Student: The target is large ribosomal subunit protein bL21 from Gammaproteobacteria, possibly just one domain of it. Its sequence is: MYAVFQSGGKQHRVSEGQTVRLEKLDIATGETVEFDQVLMVANGDEIQIGAPVVEGVKVKAEVVAHGRGDKVKIVKFRRRKHSRKQQGHRQWFTDVKITGIA

The starting design, an 84-residue helical minibinder, is: GEEEEEENERRFDRLLALMINMFQAAYRRIGRVAKRGARRNQRRLRREMQRAVRALQRAAPRAARRVARNFRRTAQRTVRRAAQ

Predicted starting complex, target first:
Amino acid sequence: MYAVFQSGGKQHRVSEGQTVRLEKLDIATGETVEFDQVLMVANGDEIQIGAPVVEGVKVKAEVVAHGRGDKVKIVKFRRRKHSRKQQGHRQWFTDVKITGIA
Amino acid sequence: GEEEEEENERRFDRLLALMINMFQAAYRRIGRVAKRGARRNQRRLRREMQRAVRALQRAAPRAARRVARNFRRTAQRTVRRAAQ
Repeated sequence: MYAVFQSGGKQHRVSEGQTVRLEKLDIATGETVEFDQVLMVANGDEIQIGAPVVEGVKVKAEVVAHGRGDKVKIVKFRRRKHSRKQQGHRQWFTDVKITGIA
Repeated sequence: GEEEEEENERRFDRLLALMINMFQAAYRRIGRVAKRGARRNQRRLRREMQRAVRALQRAAPRAARRVARNFRRTAQRTVRRAAQ
């Protein structure tokens, strides 16, 4: 059984027990969070599709960690015309462990 | 091995996201189209879904292919009922 939910403009396919890296959530490590933007649930051959969300289903998770990701490659600057120093563009993330889909 | 399984998982995730997005777009269009437009909307969704399912069938495990086919059937039924 797995679900697809939307968080941070991305879709995440998850199963119970899985750790998934999301865009930063303002929720402390060890706290629980529920995601109600569930777009799909697959349970064997049974498929539920959100129109726009699957009603009555939430993805439950526990916040495991927060951090900054690796630098993201950005547009190269032209040296000659207008030079800007490239700064590291790290994305803050939150890792969560999926505790249930129901 | 494991590298191929990871690549297949990413491919499945990309195709599934595409199918979800195509369904959402078709569902949003229901409120904007006249009755004749509803048939065009359903045909467009059908073609888009069929292409995605075929792409997945060439590269993915049986379980993933079954999910994609069931998704397509459910999506088509949902859009048709909502347009009535």

What site does it cover?

Tutor: A surface of strands and loops, where the target's nonpolar Val4, Leu39, Met40, Ile49, Ala51 and Pro52 lie alongside its polar Gln11 and charged Arg13 and Asp45. The binder meets it with helices 1 and 3. All structures and outcomes here are computed predictions, with no affinity measurements behind them.

Student: Binder Phe23, in helix 1, rests against target Ile49 and Ala51. In helix 3, Arg66 forms a salt bridge with target Asp45, and Phe71 covers target Met40 and Ile49. Does combining Phe23→Ile, Arg66→Phe and Phe71→Arg favour or disfavour binding?

Tutor: It strongly disfavours predicted binding. The binder shifts, Ile23 reaches only target Ile49, and neither Phe66 nor Arg71 makes lasting contact. Losing both a charge pair and aromatic packing probably hurts, though no single substitution can be blamed.

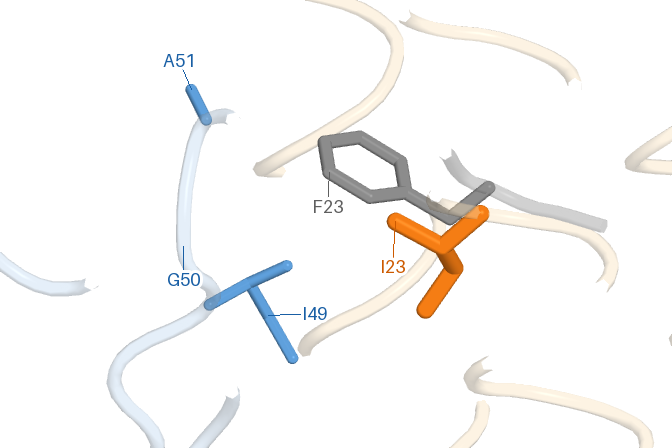
Phe23→Ile near target Ile49, Gly50 and Ala51, with the old side chain gray, the new one orange and target residues blue. Each close-up shows one of several predicted models, with close polar atoms joined by dashes; the description keeps to bonds found in a majority of the models.

Student: Binder Gln24, in helix 1, touches target Pro52 and hydrogen-bonds to the backbone there and at Gly50. Does Gln24→His enhance binding?

Tutor: No, predicted binding falls sharply. Histidine keeps those contacts, while binder Ile20 loses touch with target Gln11. That hardly explains so large a drop.

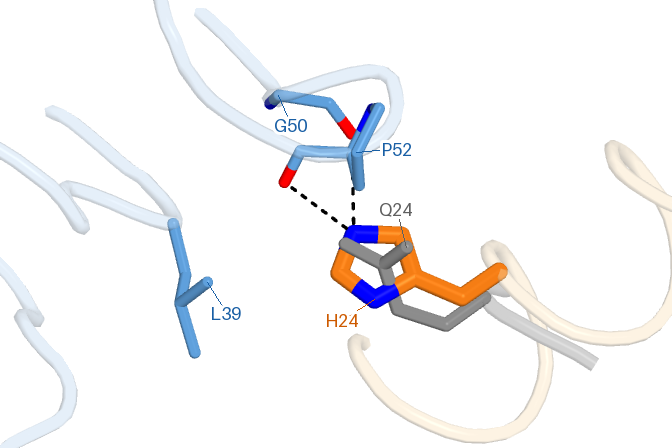
Gln24→His near target Leu39, Gly50 and Pro52.

Student: The next trial combines Gln24→His, at that same target loop, with Glu4→Gln in helix 1 and Met49→Phe in helix 2. Neither Glu4 nor Met49 steadily touches the target. Does this undermine what the starting design does well?

Tutor: No, it is predicted to build on it, and all three carry forward in the current lead. His24 keeps the loop contacts, while binder Asn70 adds a hydrogen bond to target Asp45 and packing against target Asp45 and Ile47. Since His24 alone fares badly, one or both companion substitutions presumably help, perhaps indirectly, as neither makes steady target contact.

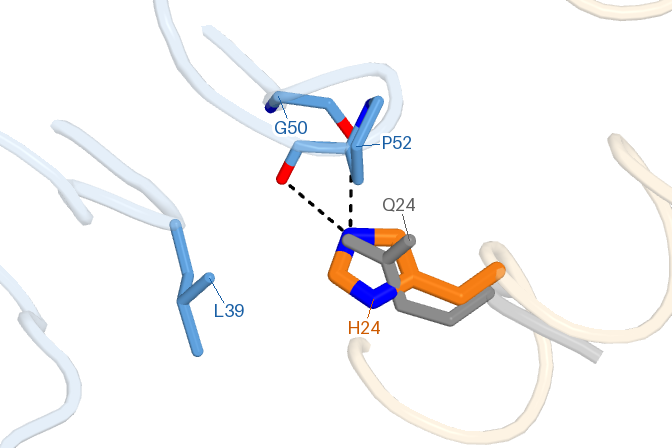
Gln24→His, within the triple substitution, near target Leu39, Gly50 and Pro52.

Student: Binder Phe12, in helix 1, lies against target Tyr2 and Arg13. If the Phe12→Ile variant were built, would it beat the current lead?

Tutor: Probably not; they are predicted to be even, so Phe12 stays. Isoleucine loses target Tyr2 but still meets Arg13, suggesting that a fairly bulky aliphatic side chain suffices.

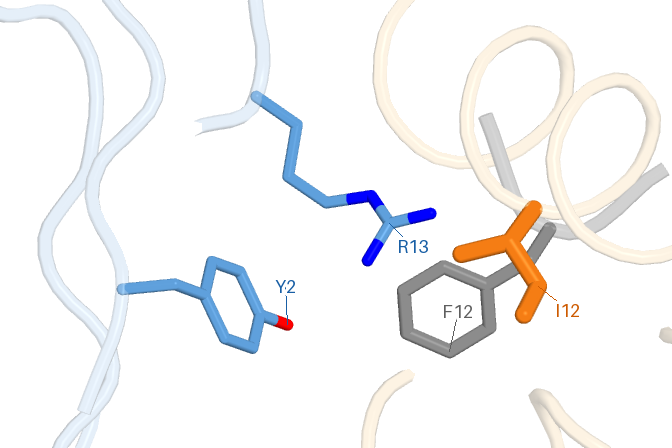
Phe12→Ile near target Tyr2 and Arg13.

Student: Binder Asn70, in helix 3, touches target Ile47 and Asp45, hydrogen-bonding to the latter's side chain and backbone. What is the expected outcome of Asn70→Gln?

Tutor: Probably diminished binding. Glutamine keeps the packing but loses the hydrogen bonds. Its extra methylene likely carries the amide out of position.

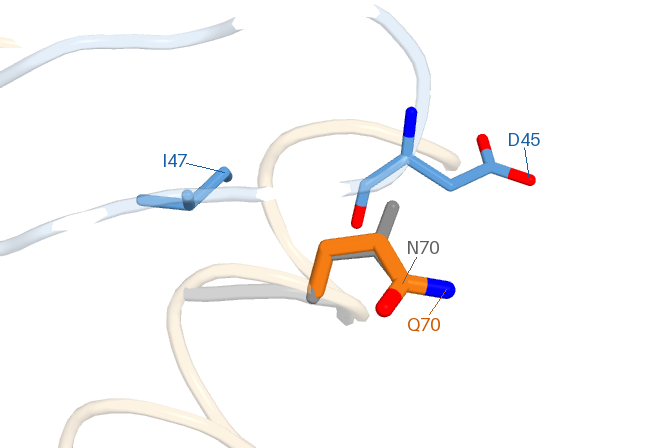
Asn70→Gln near target Asp45 and Ile47.

Student: Binder Ala17, in helix 1, only grazes target Gln11. Does the Ala17→Tyr variant lose affinity?

Tutor: No, predicted affinity is preserved, and the current lead stands. Tyrosine reaches target Val4, Gln11 and His12 and hydrogen-bonds to the target backbone at Gln11 and Arg13. The cost of stripping water from polar groups may offset these additions.

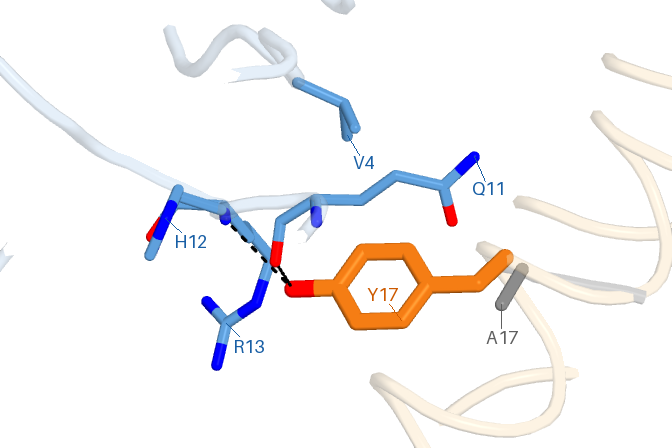
Ala17→Tyr near target Val4, Gln11, His12 and Arg13.

Student: In binder helix 1, Asp13 pairs with target Arg13, Phe23 meets target Ile49 and Ala51, and Tyr27 also touches that alanine. Do Asp13→Glu, Phe23→Leu and Tyr27→Leu together favour or disfavour binding?

Tutor: They heavily disfavour it in the prediction. No reliable bound arrangement emerges, so the new contacts are unknown. Removing both rings may leave the target's nonpolar surface poorly covered, but Glu13 could contribute too.

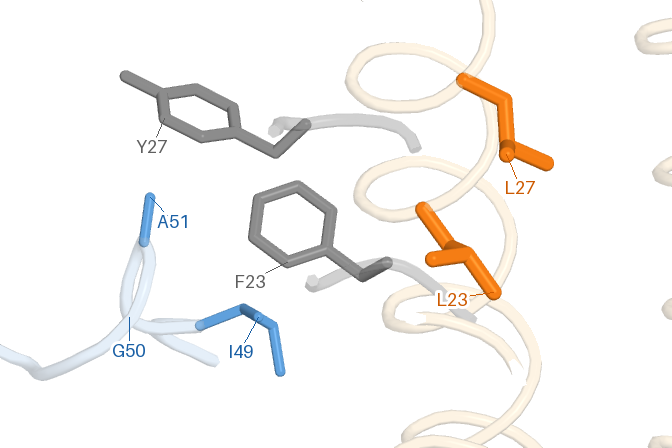
Phe23→Leu and Tyr27→Leu near target Ile49, Gly50 and Ala51.

Student: Returning to binder Phe12, against target Tyr2 and Arg13, does Phe12→Ala enhance binding?

Tutor: No, it greatly reduces predicted binding. Alanine has no stable target contact, and binder Phe23 slips off target Ala51. Given that isoleucine is tolerated, this position seems to need enough bulk to reach target Arg13.

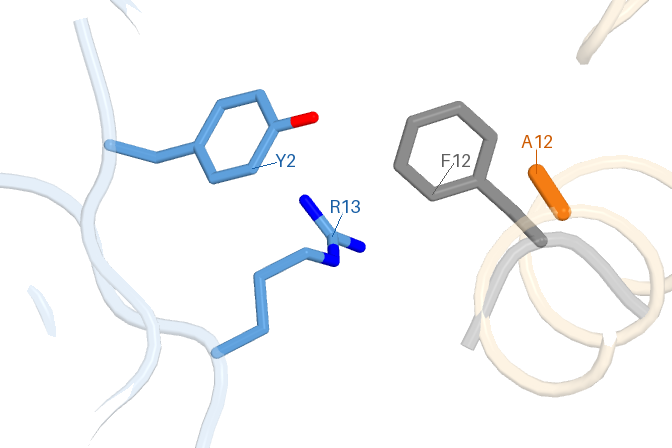
Phe12→Ala near target Tyr2 and Arg13.

Student: Binder Ala75, in helix 3, just brushes target Ile49. Does Ala75→Phe undermine what the current lead does well?

Tutor: Yes, it severely undermines modelled binding. The ring finds no steady partner on the target, and binder Asn70 loses its packing and side-chain hydrogen bond with target Asp45. The added bulk may disturb how helix 3 sits.

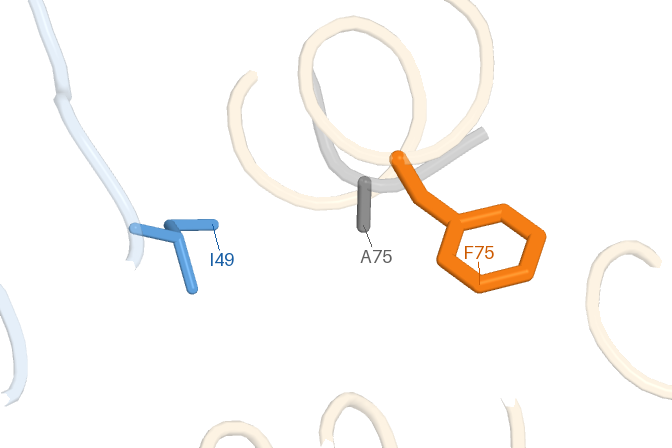
Ala75→Phe near target Ile49.

Student: Binder Tyr27 leans on target Ala51. Assuming the Tyr27→Phe variant were built, would it beat the current lead?

Tutor: Probably not; the predictions put them level, and Tyr27 remains. Phenylalanine makes the same contact, so the hydroxyl appears dispensable.

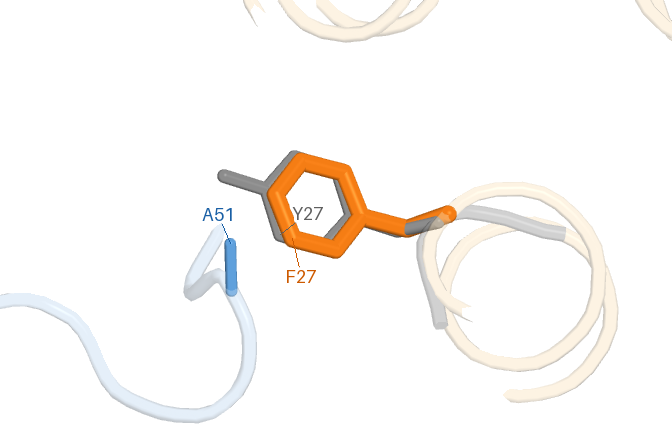
Tyr27→Phe near target Ala51.

Student: Binder Ala38, in helix 2, has no persistent target contact. What outcome is expected from Ala38→Val?

Tutor: Probably weaker binding. Valine makes no steady contact either, so the interface offers no explanation. Its branching near the backbone suits helices less well than alanine does, which might matter.

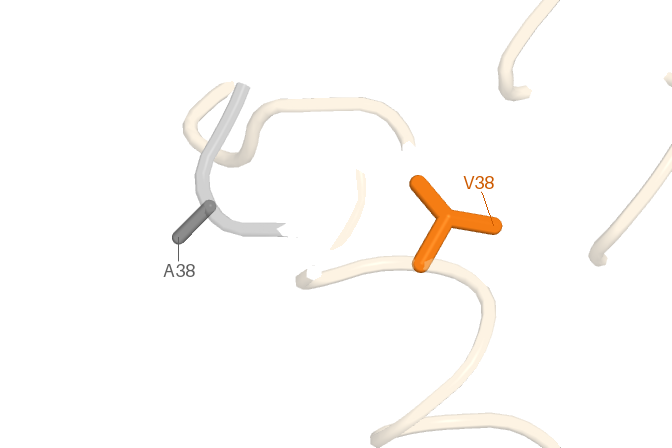
Ala38→Val, with the old binder overlaid on the new pose and no target residue close enough to draw.

Student: Binder Asp13 forms a salt bridge with target Arg13. Does the variant with Asp13→Glu alone lose affinity?

Tutor: Yes, it is predicted to lose affinity. Glutamate retains the bridge and even adds packing against that arginine, so the contacts don't account for this. A longer, more flexible side chain may cost more to hold in place.

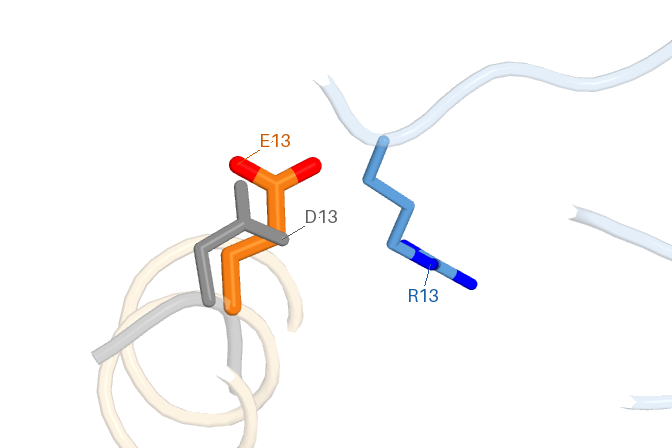
Asp13→Glu near target Arg13.

Student: Binder Ile20, in helix 1, nestles against target Val4, Leu39 and Met40. Does Ile20→Asn favour or disfavour binding?

Tutor: It strongly disfavours computed binding, leaving no trustworthy placement of the binder. Asparagine probably fails because burying its amide against these nonpolar side chains sacrifices hydrogen bonds to water without replacing them.

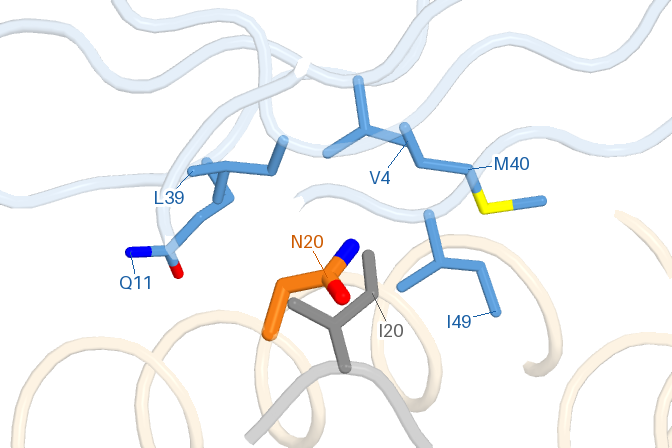
Ile20→Asn near target Val4, Gln11, Leu39, Met40 and Ile49.

Student: Binder Glu9, in helix 1, also forms a salt bridge with target Arg13. Does Glu9→Tyr enhance binding?

Tutor: Yes, it greatly enhances predicted binding and joins the current lead. Tyrosine lies against target Arg13, whose flat, charged end suits an aromatic partner, while binder Asp13 still supplies a salt bridge.

The binder also repositions. Its Ile20 gains target Ile49, its His24 gains target Leu39, and helix 2 now lies along the site, while its helix 3 residues Arg66 and Asn70 let go of target Asp45. The gain may owe as much to this rearrangement as to the ring itself.

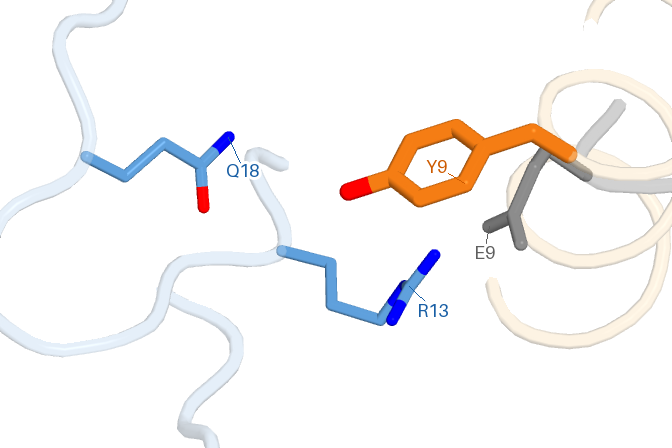
Glu9→Tyr near target Arg13 and Gln18.

Student: In binder helix 1, Phe12 touches target Tyr2 and Arg13, Leu16 touches target Tyr2 and Met40, and Ile20 now spans target Val4, Gln11, Leu39, Met40 and Ile49. Do Phe12→Leu, Leu16→Ile and Ile20→Gln together undermine the current lead?

Tutor: Yes, predicted binding suffers badly. Leu12 keeps only target Arg13, Ile16 makes just glancing contacts, and Gln20 retains only target Gln11 and Leu39. Nonpolar packing seems to erode around target Met40. An amide at position 20 echoes the asparagine result, but this trial doesn't isolate it.

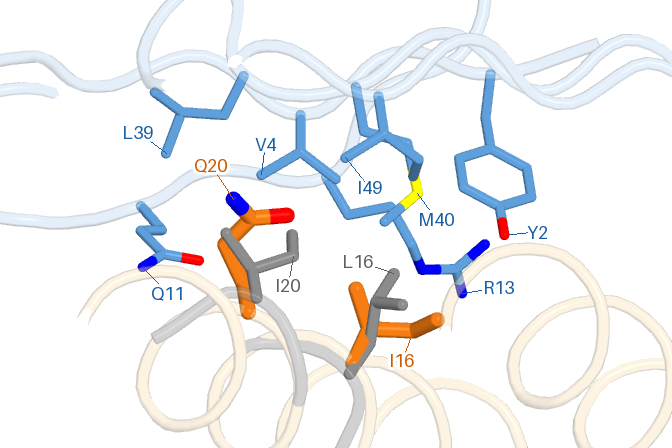
Ile20→Gln and Leu16→Ile near target Tyr2, Val4, Gln11, Arg13, Leu39, Met40 and Ile49.

Student: Binder Phe49, in helix 2, now presses against target Met40 and Ile49. If built, would the Phe49→Leu variant beat the current lead?

Tutor: Probably not; it is predicted to fall far short. Leucine makes no lasting target contact, and the binder shifts, regaining older contacts such as its Arg66 bridge to target Asp45 while losing the newer packing of its Asp13, Ile20 and His24. The larger ring plausibly supports the arrangement that appears with Tyr9.

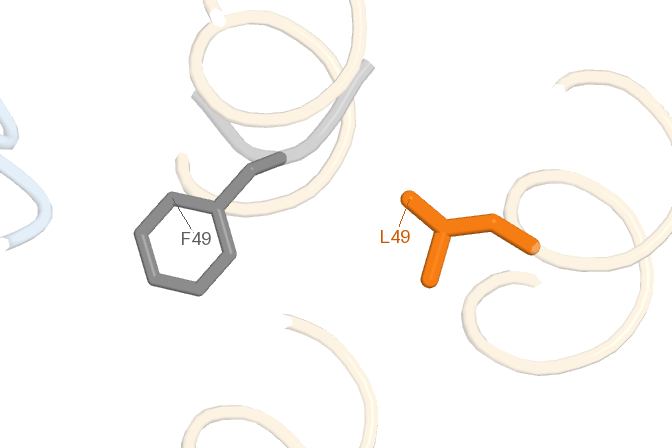
Phe49→Leu, with the old binder overlaid on the new pose and no target residue close enough to draw.

Student: Binder Leu16 meets target Tyr2 and Met40. Binder Phe23 and, in helix 2, Arg46 both touch target Ile49, with Arg46 also hydrogen-bonding to its backbone. What is the expected outcome of combining Leu16→Met, Phe23→Gln and Arg46→Ile?

Tutor: Probably much diminished binding, with no dependable complex to inspect. Glutamine brings polarity to a nonpolar contact, and isoleucine's side chain cannot donate a hydrogen bond. Either could hurt, as could methionine's different shape.

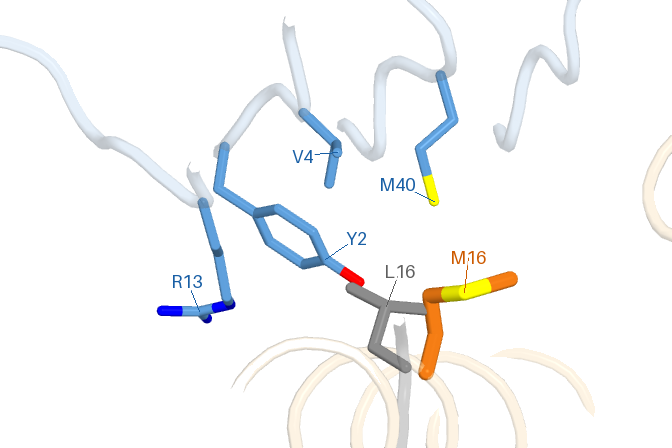
Leu16→Met near target Tyr2, Val4, Arg13 and Met40.

Student: Which design comes out best overall?

Tutor: The one carrying Glu4→Gln, Glu9→Tyr, Gln24→His and Met49→Phe, predicted to bind far better than the start. Its sequence is: GEEQEEENYRRFDRLLALMINMFHAAYRRIGRVAKRGARRNQRRLRREFQRAVRALQRAAPRAARRVARNFRRTAQRTVRRAAQ

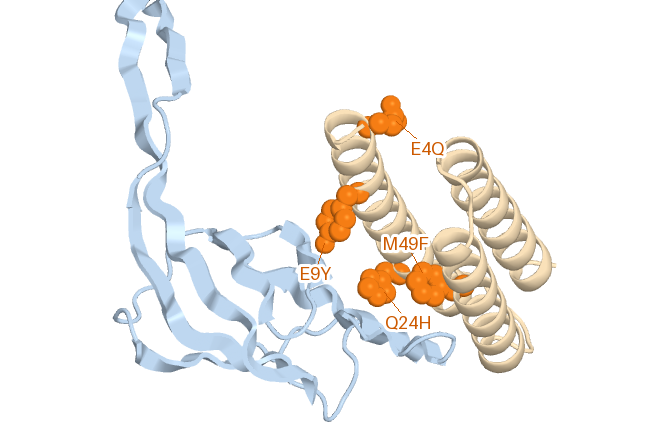
The whole final complex, with the target pale blue, the binder pale orange and side chains that differ from the start as orange spheres.

Student: What does this target want from a binder?

Tutor: The predictions favour a nonpolar centre, with binder Leu16, Ile20, Phe23 and Phe49 covering the target's Tyr2, Val4, Leu39, Met40 and Ile49. Single substitutions make the clearest case for a hydrophobic residue at 20 and an aromatic one at 49. Around target Arg13, they favour tyrosine at binder position 9, nonpolar bulk at 12 and the short aspartate at 13.

At the modelled rim, binder Asn21 hydrogen-bonds to target Gln11, and either tyrosine or phenylalanine at 27 covers target Ala51. Binder His24, Arg46, Gln50, Arg54 and Gln57 hydrogen-bond to the target backbone, and Arg58 pairs with target Asp45, though most of these are not varied individually.

The predictions argue against amides in the nonpolar centre, alanine at binder position 12, leucine at 49 and, at least in the earlier arrangement, longer side chains at 13 and 70 or extra bulk at 38 and 75. They favour side chains that fit the site, and added contacts alone do not guarantee a gain.